# Learning a peroxiredoxin surface one mutation at a time

The target is a peroxiredoxin from Mucilaginibacter conchicola, possibly just one domain of it.

Target sequence: MHNLNIINQIAESPVTNLELLCSGSAELRGEKEWRIRSTSGSPLFFVSDNFLEADVANPLQLIAAAWSASFISAVQIYCDYYRIGLPTPAAADAEIDLIMHYTGLRMAARLNVILQGISFEEANALVISAQHTCAYSKMLQKNIDVDINVVI

Starting binder, a 66-residue minibinder: DPAIRAQLLVEARRVFGVFSEAFELLLKSFARRSASEEERKKEIEELKKLQTSMQKDFEEIIEELE

Here is the predicted structure of the unmutated complex.
Amino acid sequence: MHNLNIINQIAESPVTNLELLCSGSAELRGEKEWRIRSTSGSPLFFVSDNFLEADVANPLQLIAAAWSASFISAVQIYCDYYRIGLPTPAAADAEIDLIMHYTGLRMAARLNVILQGISFEEANALVISAQHTCAYSKMLQKNIDVDINVVI
Amino acid sequence: DPAIRAQLLVEARRVFGVFSEAFELLLKSFARRSASEEERKKEIEELKKLQTSMQKDFEEIIEELE
Repeated sequence: MHNLNIINQIAESPVTNLELLCSGSAELRGEKEWRIRSTSGSPLFFVSDNFLEADVANPLQLIAAAWSASFISAVQIYCDYYRIGLPTPAAADAEIDLIMHYTGLRMAARLNVILQGISFEEANALVISAQHTCAYSKMLQKNIDVDINVVI
Repeated sequence: DPAIRAQLLVEARRVFGVFSEAFELLLKSFARRSASEEERKKEIEELKKLQTSMQKDFEEIIEELE
């Protein structure tokens, strides 16, 4: 009962013919900190006791956090390679959706890469380089719907 | 560049460990989900297939980097 109500609240998407089962997002700010946030309130699924705060954490939030961390690491490596200084640390907002589709269960992912204080051309070059070389992102792109955007 | 590739490889393996643990938690969560037994079984089967495909693709990608 509770899980179904929360799923319906989370699934306020305008997309027809789809049922959102759950969603998880993460905000990466700074080099070493993640913030994990439920997209529509408390998580539907309490993960096992073998994980940090797992009793309230949505596993999709952890997957989103891992992806954002991997991608930002790739971006920072290319900052060094291209000699691009970032006045504000690179940040990312990641979201993973698990959707019941009439063709079966689907997973979709969206990443907004936040690169303030540089030109769009520099930011785009970093994101393209990271997108083509980040193994985590390449794995996701082969298996699920992935959308990666740059925000300056 | 071999230095960039080496750095990307190390980071990829570390983060994939986190992904693997999180995916296992996702499977456990769906096993306890408030849904019919038939829905849970189908959902878990599909998630396991996705997990297997992702693991295989990740390993292939890593082999290309090495």

Every structure and every effect on binding below is computed, not measured: a structure prediction model scores the interface, and the calls follow from that.

## L8H with V15G

Problem: Consider L8H plus V15G, both in the binder's helix 1. Is the pair predicted to raise, lower, or preserve binding to the target?

Solution: It is predicted to raise it. Binder L8 rests on target A74, I77 and T133. H8 keeps those neighbors, reaches Y78, and adds a hydrogen bond to T133. G15 has no side chain to offer, so V15's contacts with target A66, S70 and Y136 fade. A likely reason for the gain is that histidine pairs a flat ring with polarity, though the two mutations are not separated. Both carry forward.

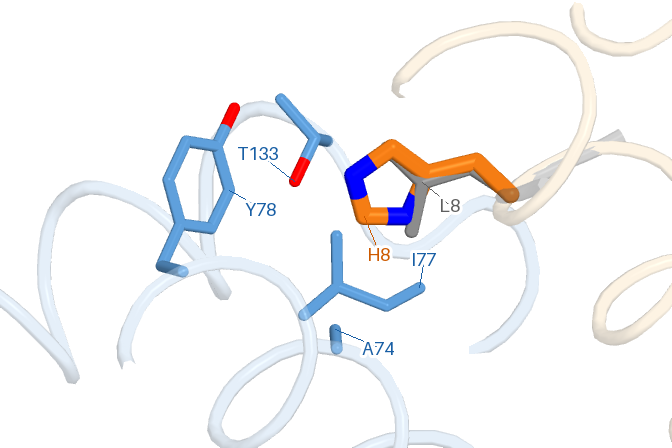
Close-up of L8H near target A74, I77, Y78 and T133, with the old side chain gray, the new one orange and the target blue. These views use one predicted model apiece and draw its polar contacts as dashes; only those that persist from model to model count as bonds in the text.

## F23I

Problem: Sort F23I, in binder helix 1, into one of three bins: stronger predicted binder, weaker predicted binder, or no change.

Solution: Weaker predicted binder, by a large margin. F23 only grazes target I63 and M107, and I23 keeps just the light touch on I63. Nearby, binder A22 trades target L62 for P59, while F30 loses C22 and F58 loses A135. Losing aromatic bulk may loosen the fit, but such slight direct contacts don't fully explain so large a drop. F23 stays in the running best.

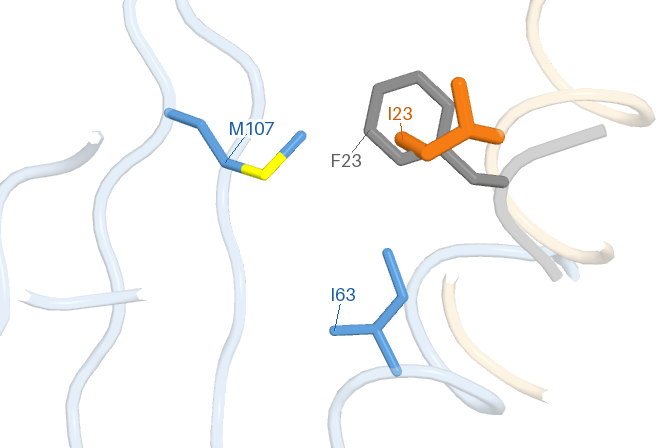
Close-up of F23I near target I63 and M107.

## V18I with I61V

Problem: V18I in helix 1 and I61V in helix 2: keep or toss, going by predicted binding?

Solution: Toss; predicted binding worsens greatly. I18 holds target A66 and gains F51. V61 keeps A135 and K138 but gives up M139, a contact I61 makes in the running best. The shorter side chain at 61 is a plausible culprit, yet the mutant changes both positions at once, so the blame stays shared. Neither mutation is carried forward.

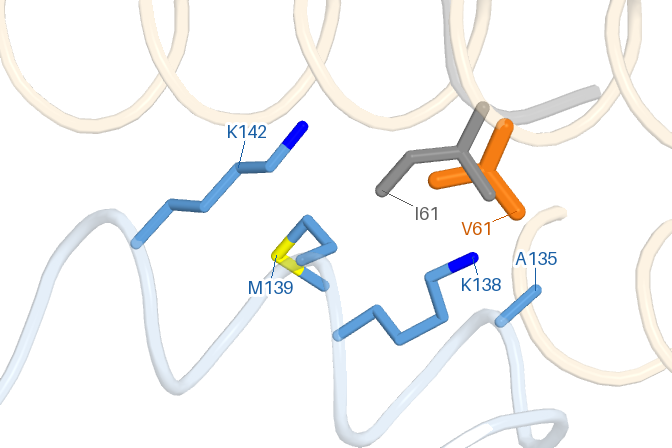
Close-up of I61V near target A135, K138, M139 and K142.

## R33E with D57Q

Problem: Please say whether the R33E and D57Q substitutions, taken together, tend to improve or spoil predicted binding to the target.

Solution: They tend to spoil it, badly. R33, in the loop between the helices, lightly touches target L21, and E33 touches nothing consistently. In helix 2, D57 sits against target K142 and hydrogen-bonds to N143. Q57 still meets K142 and adds M139, but the hydrogen bond is gone. Glutamine also lacks the negative charge that suits a lysine neighbor, which may matter here. The running best keeps R33 and D57.

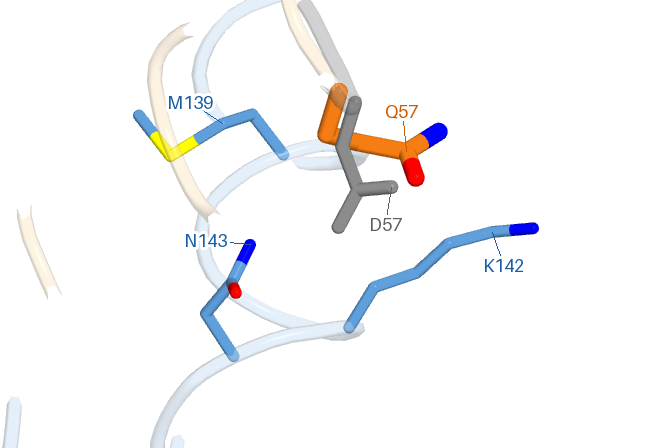
Close-up of D57Q near target K142, N143 and M139.

## R14A with E46Q

Problem: Consider R14A in helix 1 and E46Q in helix 2. Does the model expect them to raise, lower, or preserve binding?

Solution: It expects them to preserve it, more or less. Position 14 has no lasting target contact before or after. At position 46, both E and Q hydrogen-bond to the backbone of target L105 and lie against that residue, though Q46 loses G104. Presumably the bond matters more than the charge, since glutamine can make it too. With no gain, the running best is unchanged.

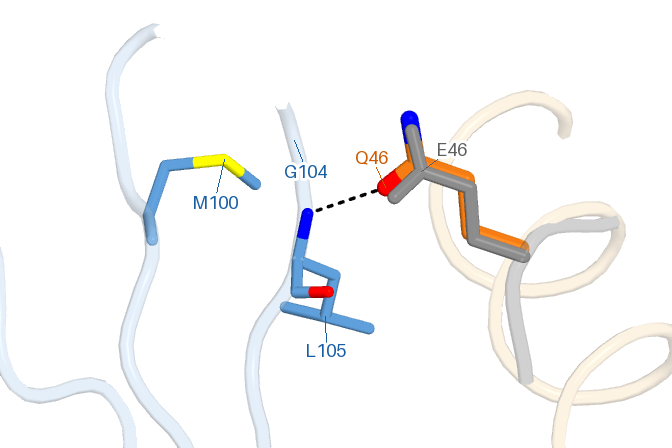
Close-up of E46Q near target L105, G104 and M100.

## S53A with I61T

Problem: Sort S53A plus I61T, both in helix 2, into a bin: stronger predicted binder, weaker predicted binder, or no change.

Solution: Weaker predicted binder, and far weaker. S53 hydrogen-bonds to target N143, while A53 merely brushes it. I61 covers target A135, K138 and M139, but T61 holds only A135. Threonine is smaller and more polar than isoleucine, a poor trade beside M139 by this reading. New contacts elsewhere, including a salt bridge from binder R32 to target D49, don't rescue the mutant. S53 and I61 remain.

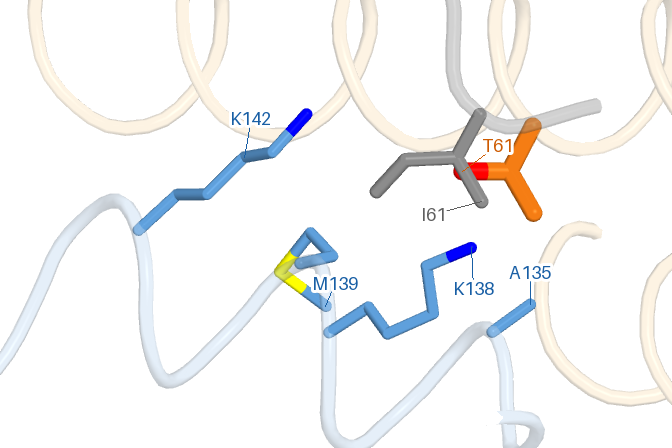
Close-up of I61T near target A135, K138, M139 and K142.

## R14K

Problem: R14K, in helix 1: keep or toss, on predicted binding?

Solution: Keep; predicted binding improves. The contacts don't say why. Neither R14 nor K14 holds on to any target residue, and the changes elsewhere are mixed: binder F58 gains target Y136, while F16 loses M139, F19 loses I63 and L50 loses N143. Both side chains are positively charged, so charge offers no explanation either. K14 joins the running best.

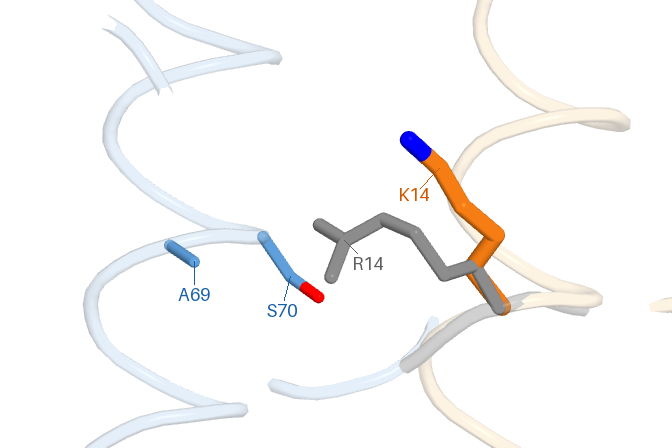
Close-up of R14K near target A69 and S70.

## L47E with L50F

Problem: I would like to know whether the L47E and L50F substitutions tend to improve or spoil predicted binding.

Solution: They tend to spoil it, severely. In the running best, these helix 2 leucines cover a greasy patch: L47 meets target L98 and L105, and L50 meets M107 and I144. With E47 and F50 the model can't settle on a way to dock the binder, so there are no new contacts to trust. A charged glutamate among leucines is a probable problem, but F50 isn't cleared. Both leucines stay.

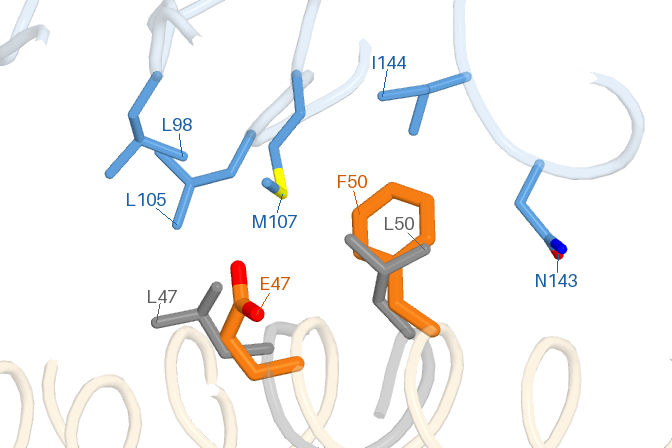
Close-up of L47E and L50F near target L98, L105, M107, N143 and I144.

## R33A with E43D

Problem: Consider R33A in the loop and E43D in helix 2. Is predicted binding raised, lowered, or preserved?

Solution: Lowered, by a wide margin. A33 loses R33's faint touch on target L21. D43 actually sits more firmly against target L105 than E43 does. Farther off, binder E11 loses its hydrogen bond to target S73, and F30 comes away from L21 and C22. That last loss strips nonpolar contact and may be part of the cost, though what triggers it is unclear. The running best keeps R33 and E43.

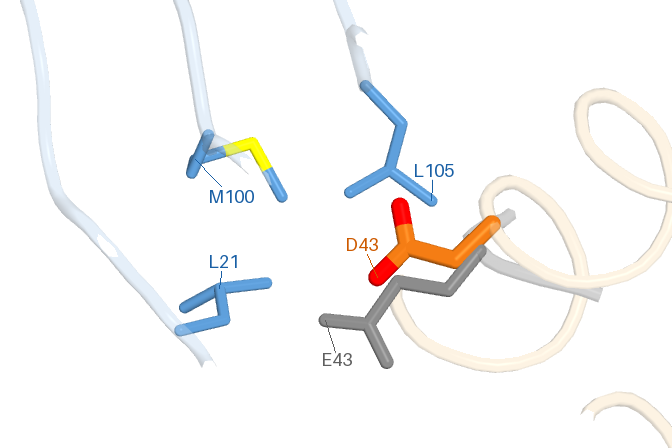
Close-up of E43D near target L21, M100 and L105.

## M54L with F58K

Problem: Into which bin does the helix 2 pair M54L and F58K fall: stronger predicted binder, weaker predicted binder, or no change?

Solution: Weaker predicted binder, by a lot. M54 lies on target M139 and N143, and F58 on A135, Y136 and M139. The mutant yields no docked arrangement the model trusts, so its contacts can't be read. Putting a charged lysine where an aromatic ring meets largely nonpolar neighbors is the likelier fault, but the pair is tested only together. M54 and F58 stay.

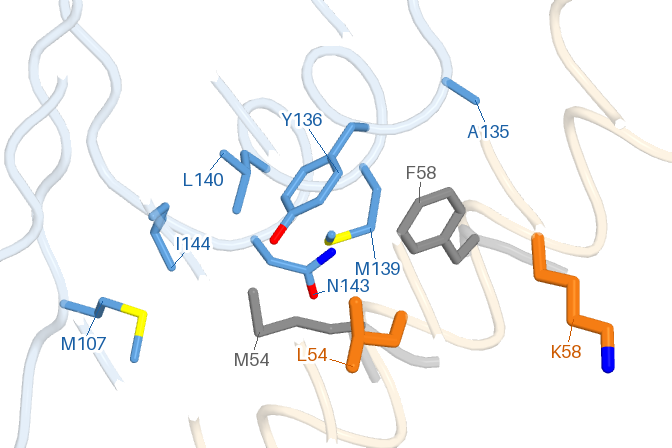
Close-up of M54L and F58K, laid onto the earlier design's pose, near target M139, A135, Y136 and N143.

## H8W with E21D

Problem: H8W and E21D, both in helix 1: keep or toss, by predicted binding?

Solution: Either. Predicted binding is about the same. W8 stays on target I77 and T133 but gives up A74. Position 21 has no lasting target contact with either acid. One aromatic ring replacing another may be why position 8 tolerates the swap. The running best still carries H8 and E21.

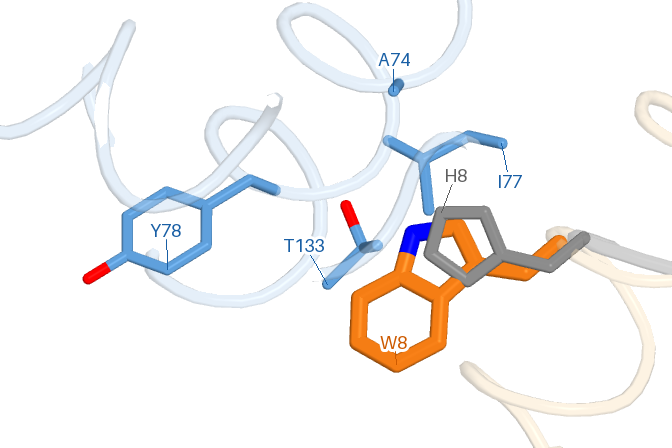
Close-up of H8W near target A74, I77, Y78 and T133.

## E11Y with E21H

Problem: Kindly judge whether the E11Y and E21H substitutions in helix 1 tend to improve or spoil predicted binding.

Solution: They tend to spoil it. E11 both touches target S73 and hydrogen-bonds to it. Y11 keeps the touch but not the bond, a loss that may contribute. H21, like E21, makes no lasting contact. The mutant does gain some greasy contacts, with binder F16 on target M139 and F19 on I63, but they don't offset the drop. E11 and E21 remain.

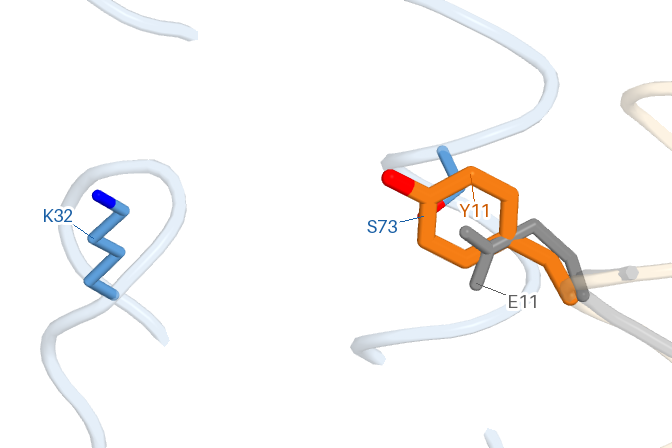
Close-up of E11Y near target S73 and K32.

## H8N with V18Y

Problem: Consider H8N and V18Y in helix 1. Is this mutant predicted to raise, lower, or preserve binding?

Solution: It is predicted to lower it. N8 has only weak contact with target A74, I77 and T133, where H8 sits firmly. Y18 likewise loosens V18's hold on target A66. Asparagine lacks histidine's ring, so it probably covers less of this surface, but Y18 could be equally to blame. The running best keeps H8 and V18.

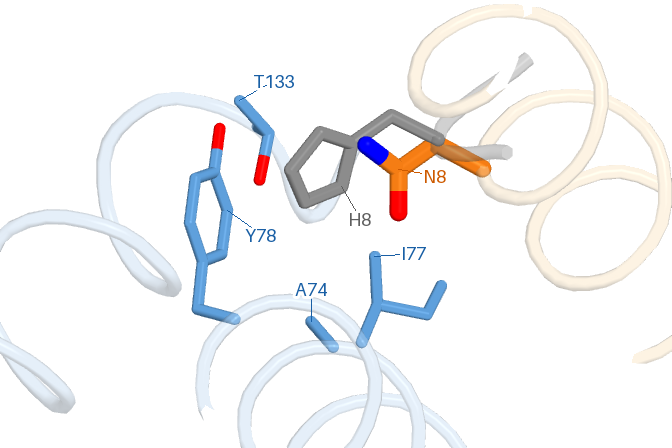
Close-up of H8N near target A74, I77, Y78 and T133.

## H8D with F19I

Problem: Sort H8D plus F19I, in helix 1: stronger predicted binder, weaker predicted binder, or no change?

Solution: Weaker predicted binder, by a large margin. I19 keeps target Y136 and M139 and even adds I63, so its contacts show no loss. D8 drops A74 and I77, leaving faint touches on T133, C134 and A135. Nearby, binder E11 lets go of target S73 entirely. A negative charge has little to offer nonpolar A74 and I77, which points toward D8 without proving it. H8 and F19 stay.

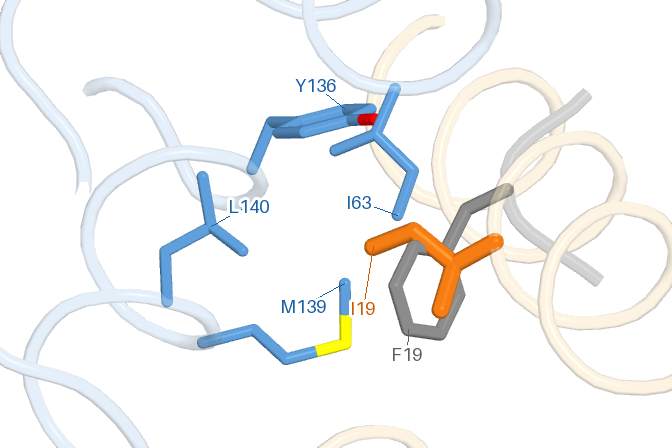
Close-up of F19I near target I63, Y136, M139 and L140.

## A22L with S53N

Problem: A22L in helix 1 with S53N in helix 2: keep or toss, as far as predicted binding goes?

Solution: Either. Predicted binding is roughly unaffected. L22 covers the same target residues as A22, L62 and I63. N53 loses the hydrogen bond that S53 makes to target N143, and binder E11's bond to S73 disappears too. Small gains, such as binder F19 on target I63, may balance these losses. The running best retains A22 and S53.

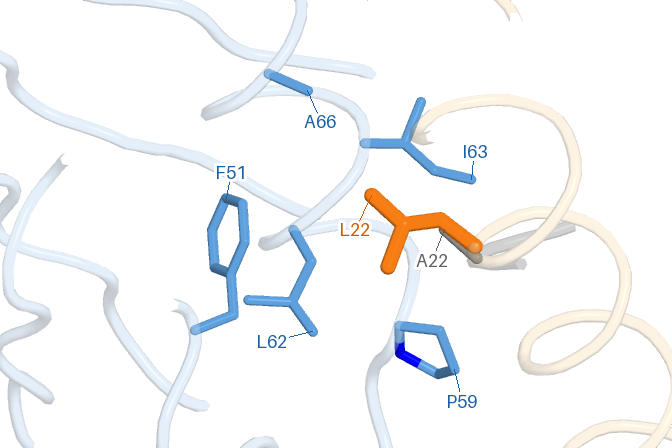
Close-up of A22L near target L62, I63, P59, F51 and A66.

## E43H with L47A

Problem: Could you say whether the E43H and L47A substitutions in helix 2 tend to improve or spoil predicted binding?

Solution: They tend to spoil it, heavily. H43 gains a firm contact with target M100, but A47 loses L98 and only skims L105. The whole binder shifts, and I4, Q7 and H8 give up contacts with target Y81 or I77. Alanine is probably too small to fill leucine's place, though H43 changes at the same time. E43 and L47 are kept.

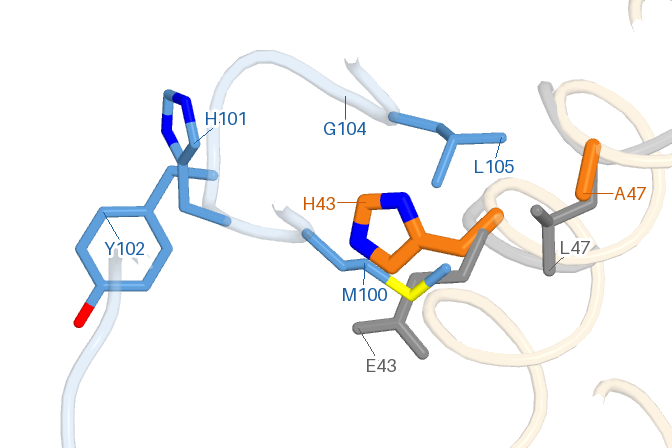
Close-up of E43H and L47A, with the old binder laid onto the new pose, near target M100, L105, G104, H101 and Y102.

## Q7K with F58M

Problem: Consider Q7K in helix 1 and F58M in helix 2. Is predicted binding raised, lowered, or preserved?

Solution: Raised. K7 stays against target I77, as Q7 does. M58 holds M139 but gives up A135 and Y136. Meanwhile binder F16 gains A135 and M139, and F19 gains I63. Methionine is nonpolar and flexible, so it may suit this spot while neighbors take up the slack, but the pair isn't separated. Both mutations carry forward.

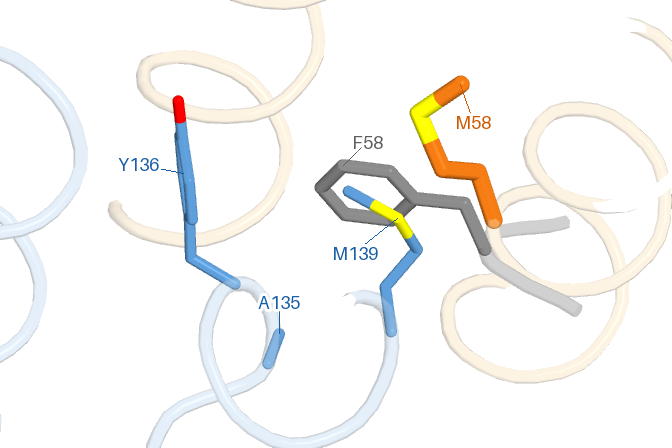
Close-up of F58M near target M139, A135 and Y136.

## The final design

The last running best is the overall best. It carries Q7K, L8H, R14K, V15G and F58M, and is predicted to bind far better than the start.

Final binder sequence: DPAIRAKHLVEARKGFGVFSEAFELLLKSFARRSASEEERKKEIEELKKLQTSMQKDMEEIIEELE

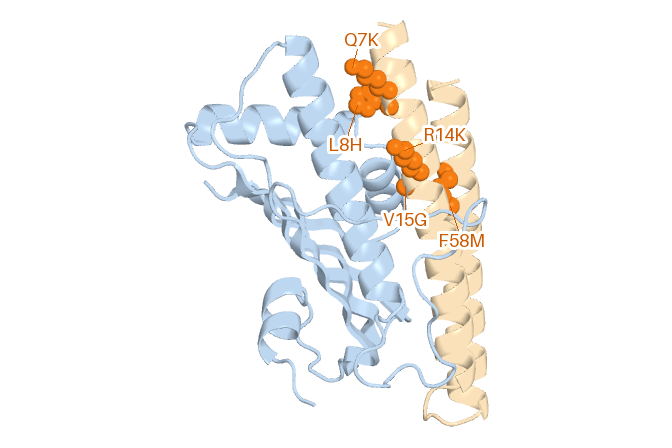
The whole final complex, with the target pale blue, the binder pale orange and the side chains that differ from the start shown as orange spheres.

## What this target wants from a binder

The predictions favor two helices with greasy faces. On helix 1, I4 meets target I77 and Y81, F19 meets I63, Y136 and M139, and L25, L26 and F30 run along P59, L60, L21, C22 and L98. On helix 2, L47 and L50 cover L98, L105, M107 and I144, while M54, M58 and I61 gather around M139.

Keep nonpolar bulk at 47 and 61: every mutant that alters either is predicted far worse, though always with a partner mutation. F23 has the cleanest evidence, since F23I alone is costly. At 58, methionine appears in a gain and lysine in a large loss. At 8, a ring looks best: H and W fare alike, while N and D appear in losing pairs.

Polar side chains belong at the edges: D57 by K142 and N143, E46 at the backbone of L105, E11 at S73, S53 at N143. The last two bonds vanish in one mutant without a clear penalty, so treat them as helpful rather than essential.

Avoid placing charge against the nonpolar patches, or trimming the side chains that fill them. And stay humble about positions such as 14, where K helps and the contacts can't say why.